# Substitutions in an antibody Fv against a molybdopterin synthase sulfur carrier

How does an antibody grip a surface that mixes small and hydrophobic strand residues with polar loops and a glycine-rich tail? That was the problem posed by this site on the molybdopterin synthase sulfur carrier subunit from Flavobacteriaceae: nonpolar atoms need covering, while polar groups that lose their water need new partners.

Target sequence: MEGLTVKAFGMIAEKLPEQEFKFPKKENTEELLASLYNEYPNLKDLDFSLAVNQQLIQQNTPLEGDEEIALLPPFSGG

Starting Fv: VH: EVQLVQSGAEVKKPGASVKVSCKASGYTFTDYGMHWVRQAPGQGLEWIGGILTVYGQTKYRQKFQGRVTMTADTSTSTVYMELSSLRSEDTAVYYCARQELDEKYLRPNGGLDVWGQGTLVTVSS VL: DVQVTQSPSSLSASVGDRVTITCRSSQSLVDDDGNTYLSWYLHKPGKAPQLLIYEVSNRASGVPDRFSGSGSGTDFTLTISSLQPEDFATYYCMQDLSGPYTFGQGTKVEIK

Structure prediction before any mutation:
């Protein structure tokens, strides 16, 4: 199945079944986040940034459906 | 051989900008964060900020926030630091230095172990 | 921000002397996993800084056994057991528990 590859790091990964997993295609990052929160409600308690194909995003971004998605903790989380 | 090679010395007037490059070789660029540290004449070492090279996340010391920008180009294994609105107090030697990151946590995994040769930036009217 | 303060600001010593430099942090440098984020650097004019010690007590690659680090929480020490001619330099501690990373003000070790 075609789909997004999701990678998570640090505390974010600890709330997920795997550090790297496949996720269903979404039209944009806003829909992706909503679907991730629905599937993994514990993510709502975490502070993280989103990267698409190793590029940080700051606004709703279209997705083609096969991108690598990274869920990134704050740079100096201590 | 692990190396960080910086661009050459710069002379600038107050109010200008400077962009210093730091080219890495001899290691996996994306396994390390890159930091910038400066030393003004007669002063100690001052951390300016850092960047996670693989994703481009940055953190800057507050006094530089708004006038420093760090970027990474993974295709050339090069990090850039641009400092704008230069003042005479910005006259310093600027160093890049790498720091290994824990792959799982993206957190420090050692000290600043390899440093560039330094770039003198002189700001004078 | 976390501040680190070194003592002394400078010292004079002879080859063969034991040298001790201290670094005190404004807050604990220990994270939730028990790791402590304090490192030591050597800096000579015209040269890039050199990492000596990371995570309190680990010597960096190629650093001689005469350099050692110790301490816990907020109080840290760099010791040079027998000072050599190449050790006359300025020494800095640095914390990297949290950004912004901060250096001590430096300790200049001079020949006497």
């Amino acid at each position: 199945m075609e789909g997004l590859t999701v990678k998570a790091f640090g505390m974010i990964a600890e709330k997920l079944p795997e550090q790297e997993f496949k996720f269903p295609k979404k039209e944009n990052t806003e829909e992706l986040l909503a679907s991730l929160y629905n599937e993994y409600p514990n993510l709502k308690d975490l502070d993280f940034s989103l990267a698409v194909n190793q590029q940080l995003i700051q606004q709703n971004t279209p997705l083609e459906g096969d991108e690598e998605i990274a869920l990134l903790p704050p740079f100096s989380g201590g | 051989e692990v190396q960080l090679v910086q661009s050459g010395a710069e002379v600038k007037k107050p109010g200008a900008s400077v962009k210093v490059s730091c080219k890495a070789s001899g290691y996996t660029f994306t396994d390390y964060g890159m930091h910038w540290v400066r030393q003004a004449p007669g002063q100690g070492l001052e951390w300016i900020g850092g960047i996670l090279t693989v994703y481009g996340q940055t953190k800057y010391r507050q006094k530089f926030q708004g006038r420093v920008t760090m970027t990474a180009d993974t295709s050339t294994s090069t990090v850039y630091m641009e400092l704008s609105s230069l003042r005479s107090e910005d006259t310093a030697v600027y160093y890049c230095a790498r720091q290994e990151l824990d792959e799982k946590y993206l957190r420090p995994n050692g000290g600043l172990d390899v440093w560039g040769q330094g770039t003198l930036v002189t700001v004078s009217s | 921000d976390v501040q680190v303060t070194q003592s002394p600001s400078s010292l004079s010593a002879s080859v063969g002397d034991r040298v001790t430099i201290t670094c005190r942090s404004s807050q604990s440098l220990v994270d939730d996993d028990g790791n402590t984020y304090l490192s030591w650097y050597l800096h000579k004019p015209g040269k890039a800084p050199q990492l000596l010690i990371y995570e309190v007590s680990n010597r960096a690659s190629g650093v001689p056994d005469r350099f050692s680090g110790s301490g816990s929480g907020t109080d840290f020490t760099l010791t040079i057991s027998s000072l050599q001619p190449e050790d006359f330099a300025t020494y800095y501690c640095m914390q990297d528990l949290s950004g912004p990373y901060t250096f001590g003000q430096g300790t200049k070790v001079e020949i006497k």

The structures and outcomes here were computed, with each verdict resting on how a predicted interface scored rather than on an experiment. H: and L: mark the binder's heavy and light chains, and unprefixed residues are the target's. Numbering is sequential along each chain.

## H:G56P

Proline at this CDR-H2 position underperformed the starting design in silico. The glycine had no consistent target contact, yet the mutant could not be placed reliably. Proline restricts the backbone, so it may have distorted the loop.

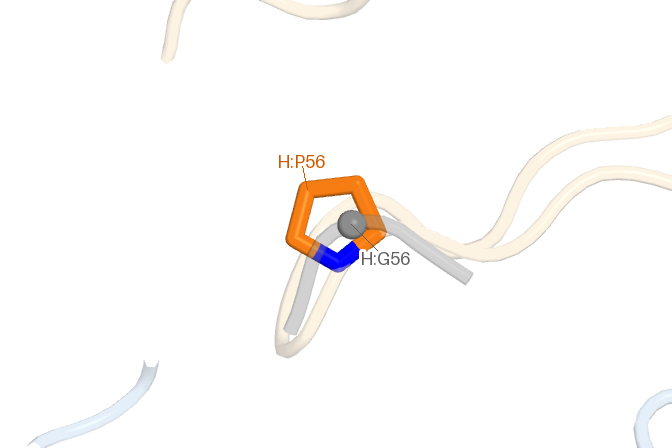
Close-up of H:G56P, with the old residue gray and the new one orange; target residues, blue in other close-ups, are too distant to appear. Only one of the repeated predictions is pictured each time, with dashes for its possible hydrogen bonds; the text counts only contacts that most of the models share.

## H:L106Q

Predicted binding was weaker than the start's with H:L106Q in CDR-H3. Leucine had rested against target F9, whereas the glutamine mutant had no dependable binding geometry. A polar amide was probably a poor substitute for hydrocarbon beside that ring.

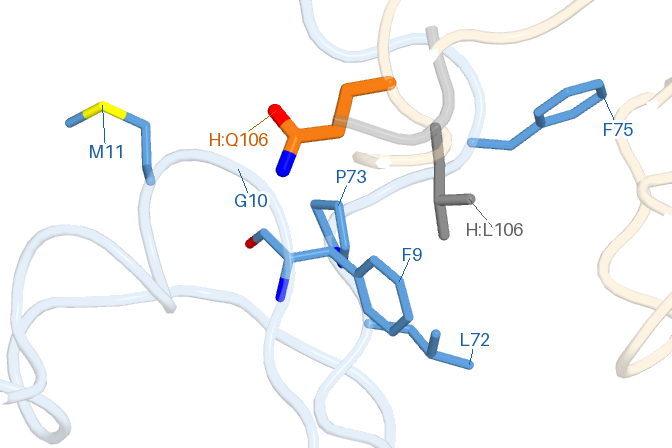
H:L106Q overlaid on the earlier pose, with target F9, G10, M11, L72, P73 and F75.

## H:Y55M

This CDR-H2 mutant scored far below the start. Tyrosine had covered target F9, A51, Q54, A70 and L72, a largely nonpolar patch. With methionine the docking was uncertain, suggesting that a flexible hydrophobic chain could not replace the flat ring.

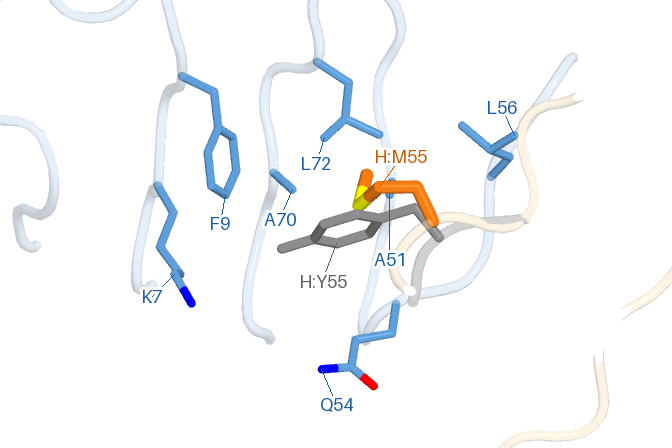
H:Y55M superimposed on the earlier pose, among target K7, F9, A51, Q54, L56, A70 and L72.

## H:Y55W

Tryptophan at the same position also fell far below the start. No trustworthy pose showed it taking over tyrosine's contacts around target A51, A70 and L72. Aromatic character alone was apparently insufficient, perhaps because the indole was too broad.

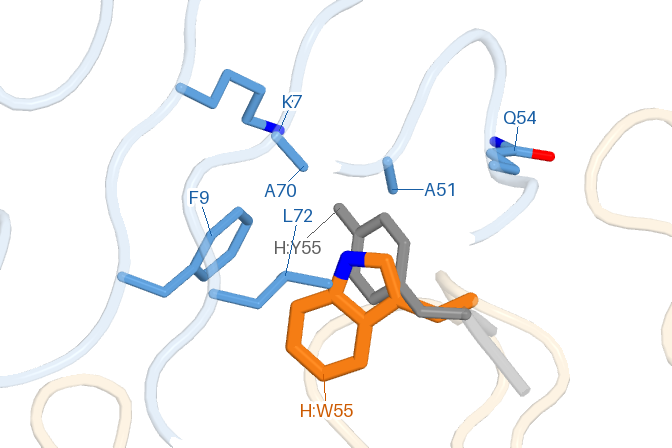
H:Y55W beside target K7, F9, A51, Q54, A70 and L72.

## H:Y105F

Removing this CDR-H3 hydroxyl left predicted binding essentially unchanged. Tyrosine had lain against target G10 and hydrogen-bonded to E14 in the target's helix, while phenylalanine kept only the G10 contact. The ring therefore seemed to matter more than the bond. The start remained the running best.

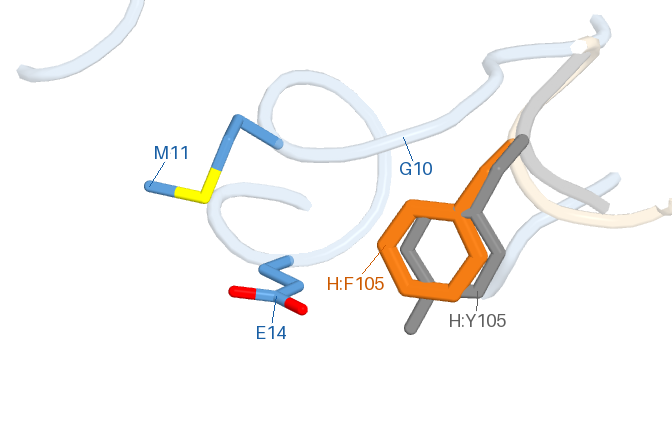
H:Y105F with target G10, M11 and E14.

## L:G99E

The modelled interface deteriorated with L:G99E in CDR-L3. Glycine had only grazed target S76, and the mutant's placement was unreliable. There may have been too little room, or too little water, for a carboxylate beside the target's tail.

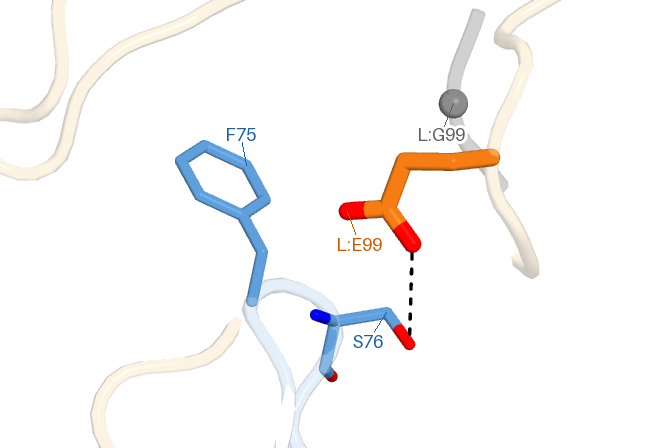
L:G99E near target F75 and S76.

## H:I51V

Shortening this CDR-H2 isoleucine to valine scored about level with the start. Both side chains merely brushed target F75, so the missing carbon probably contributed little. The substitution was not kept.

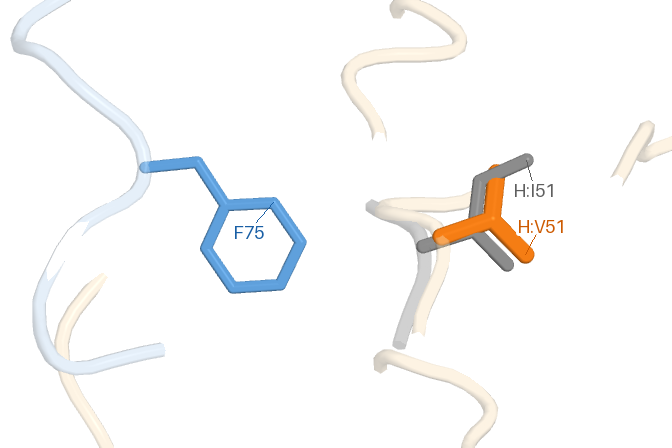
H:I51V alongside target F75.

## H:L106W

H:L106W reduced predicted binding relative to the start. Leucine's contact with target F9 gave way to an ill-defined complex. Since glutamine had also underperformed, this position appeared to need both nonpolar character and moderate size.

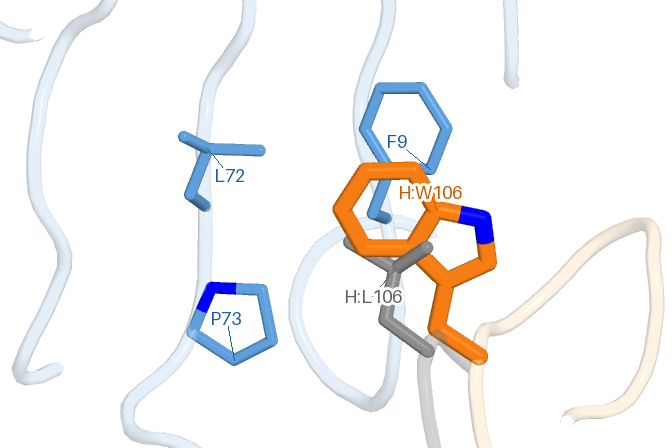
H:L106W with target F9, L72 and P73.

## H:G50F

Predicted binding hardly moved when phenylalanine replaced this CDR-H2 glycine. A glancing contact with target F75 became real packing, and L:Y101 also met that ring. The added contacts did not explain the flat result, and the start stayed the running best.

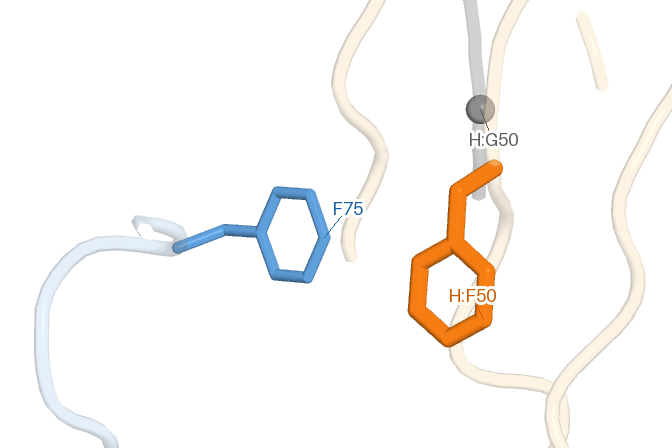
H:G50F next to target F75.

## H:Y55R

Arginine in place of H:Y55 underperformed the start in silico. Tyrosine's packing across the target's strands had no reliably modelled counterpart. Holding a charge against target A51, A70 and L72 would probably carry a desolvation cost.

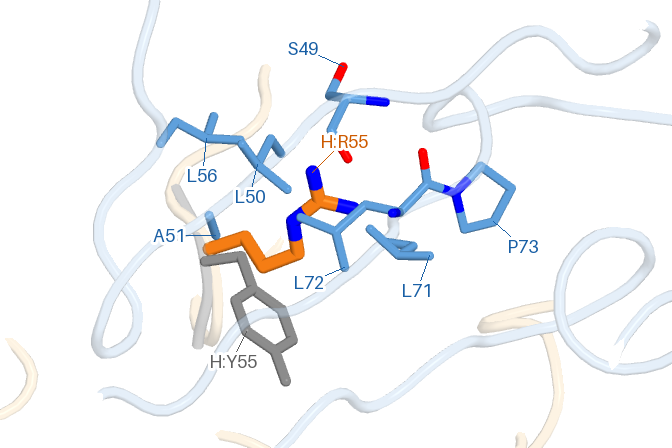
H:Y55R laid over the earlier pose, with target S49, L50, A51, L56, L71, L72 and P73.

## H:V54Q

H:V54Q in CDR-H2 outperformed the start in silico and became the running best. Valine had packed against target Q54, which the new glutamine only skimmed.

The gains lay elsewhere: H:W47 and L:Y101 met target F75, and the L:G99 backbone hydrogen-bonded to target S76. Meanwhile, H:Q57 lost its contact with target L56 and its bond to the P73 backbone. A polar residue at this polar spot may have let the Fv settle differently against the tail.

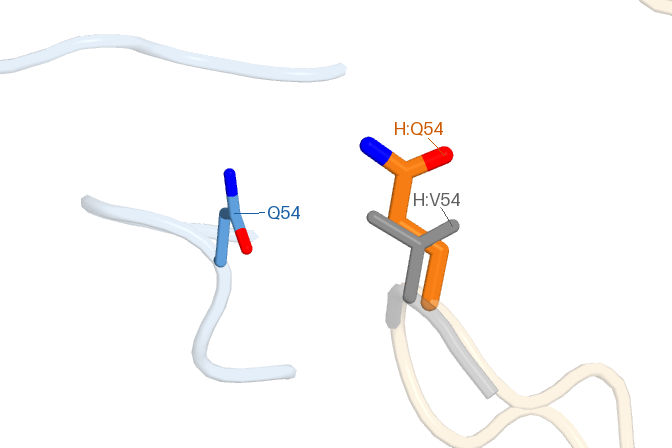
H:V54Q beside the target's own Q54.

## H:Y55R on the H:V54Q background

Here arginine scored far below the new running best. Tyrosine had still covered target F9, A51, Q54, A70 and L72, and the mutant again lacked a credible pose. Changing the neighboring residue had apparently made this patch no friendlier to charge.

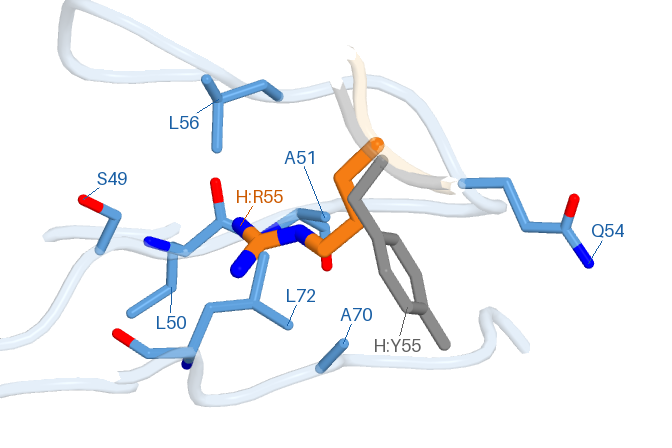
H:Y55R mapped onto the earlier pose, with target S49, L50, A51, Q54, L56, A70 and L72.

## H:Y55W on the H:V54Q background

With tryptophan, predicted binding was weaker than the running best's. This time the indole reached the same target residues as tyrosine, and H:Q57 regained its bond to the target P73 backbone. However, H:W47 and L:Y101 came off target F75, and H:Q57 left target L72. Accommodating the larger ring seemed to cost packing elsewhere.

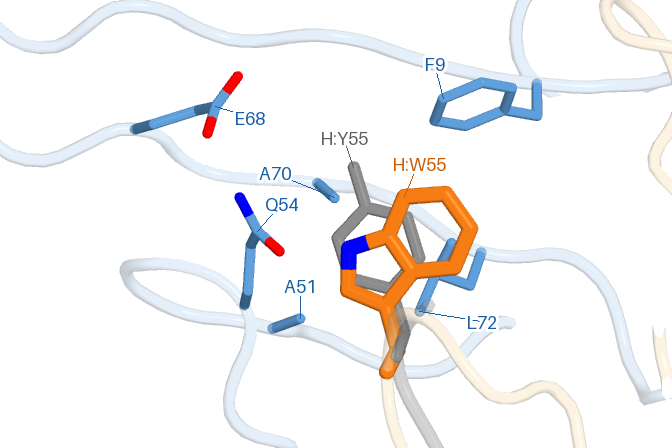
H:Y55W among target F9, A51, Q54, E68, A70 and L72.

## H:G33Y

The modelled interface improved with H:G33Y in CDR-H1, which joined H:V54Q in the running best. Glycine had made no lasting contact. Tyrosine lay against target F75 and S76 and hydrogen-bonded to the S76 backbone, plausibly suiting a tail that offers both an aromatic ring and exposed peptide groups.

H:Q57 also bonded to the target P73 backbone and traded target L72 for F75, while H:L106 reached P73. H:W47 and H:L52 lost their hold on target F75, so the packing was reorganized as well as extended.

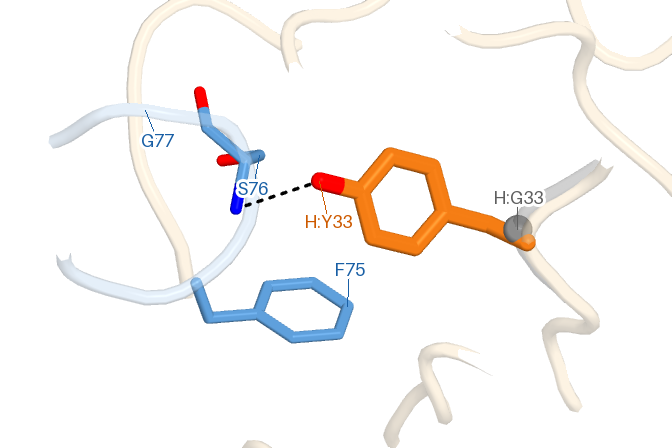
H:G33Y with target F75, S76 and G77.

## H:G50W

Predicted binding dropped sharply from the running best with H:G50W. Glycine had lightly touched target F75, and the mutant could not be docked with confidence. Phenylalanine had been tolerated here before H:Y33 was present, so the larger ring, a more crowded site, or both could have been responsible.

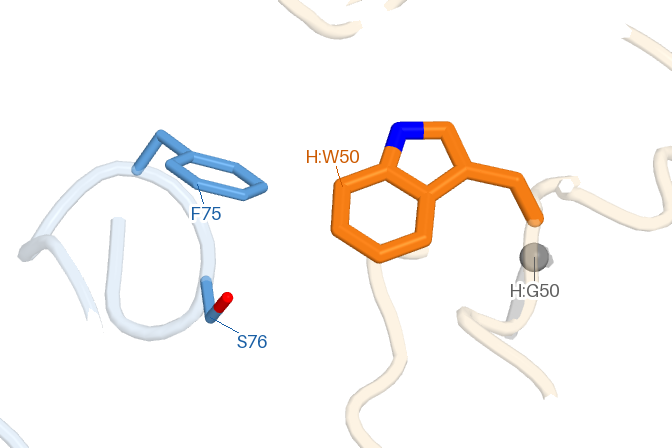
H:G50W near target F75 and S76.

## H:K104E

Reversing this CDR-H3 charge scored on a par with the running best and was not carried forward. Lysine and glutamate made the same main-chain hydrogen bond to the backbone of target G10. That bond uses no side-chain atoms, which likely explained the tolerance.

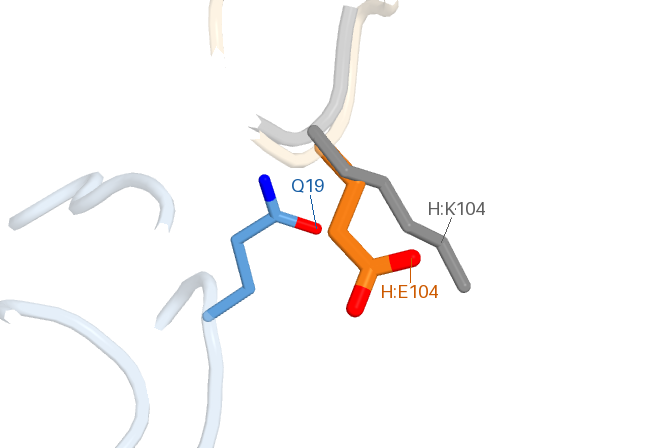
H:K104E with target Q19.

## H:P108N

This CDR-H3 mutant scored below the running best. Proline had sat against target S76, whereas asparagine made only marginal contact with S76 and G77. The backbone bond between H:L106 and target G77 also disappeared, suggesting that proline had helped hold the loop in shape.

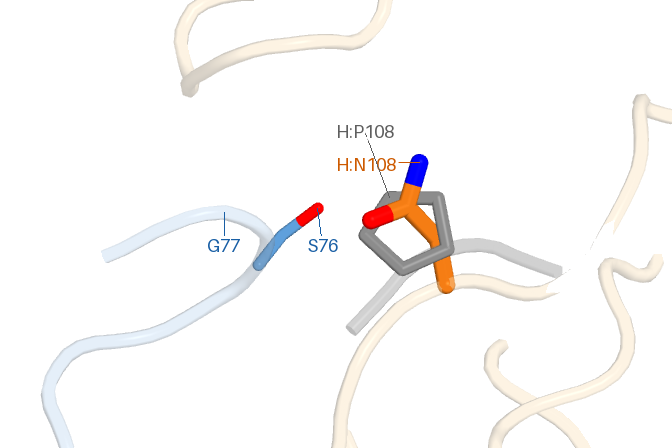
H:P108N beside target S76 and G77.

## L:L97Y

Predicted binding was about unchanged by L:L97Y in CDR-L3, so leucine stayed. Either residue scarcely reached target S76. The H:K104 backbone gained a hydrogen bond to target Q19, but H:Y33 lost its packing and bond with target S76, and H:L106 lost its bond to target G77. These changes may have offset one another.

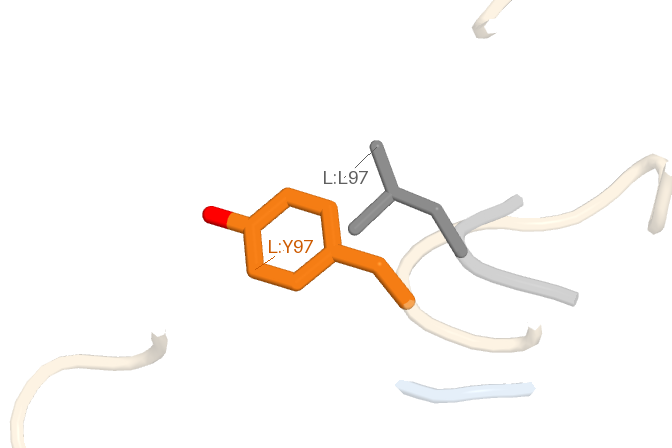
L:L97Y, with no target residue near enough to be drawn.

## The resulting Fv and what the predictions favored

The overall best design carried H:V54Q and H:G33Y. It scored far above the start, and its interface was predicted with moderate confidence.

Final Fv: VH: EVQLVQSGAEVKKPGASVKVSCKASGYTFTDYYMHWVRQAPGQGLEWIGGILTQYGQTKYRQKFQGRVTMTADTSTSTVYMELSSLRSEDTAVYYCARQELDEKYLRPNGGLDVWGQGTLVTVSS VL: DVQVTQSPSSLSASVGDRVTITCRSSQSLVDDDGNTYLSWYLHKPGKAPQLLIYEVSNRASGVPDRFSGSGSGTDFTLTISSLQPEDFATYYCMQDLSGPYTFGQGTKVEIK

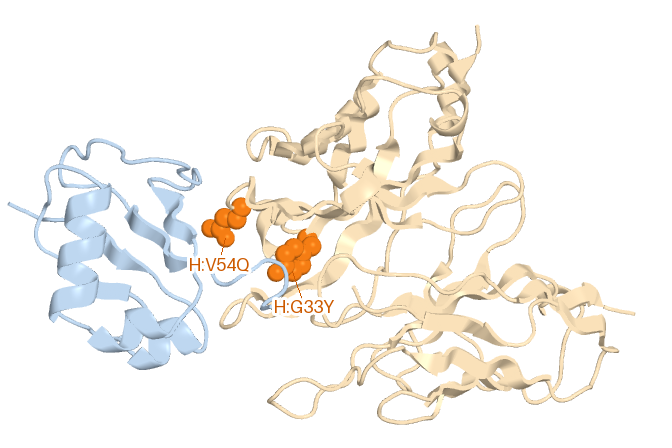
The whole final complex, with the target pale blue, the binder pale orange, and the H:G33Y and H:V54Q side chains as orange spheres.

On the strand face, the predictions favored tyrosine at H:55, covering target A51, A70, L72 and the adjacent Q54, with glutamine preferred over valine next door at H:54. Against target F9 and P73 they favored a medium-sized hydrophobe, leucine, at H:106.

Along the tail, they favored tyrosine at H:33 for both packing and a hydrogen bond, and proline at H:108 against target S76. In the final model, H:H35, H:Q57 and H:K59 also surrounded target F75 and L:Y101 met S76, although those positions were never varied. Much of the polar recognition went through the target's backbone, at G10, P73, S76 and G77.

The predictions argued against methionine, arginine or tryptophan at H:55, glutamine or tryptophan at H:106, proline at H:56, asparagine at H:108, glutamate at L:99, and tryptophan at H:50 alongside H:Y33. The charge at H:104, the hydroxyl at H:105 and the substitutions tried at H:51 and L:97 made little difference to predicted binding.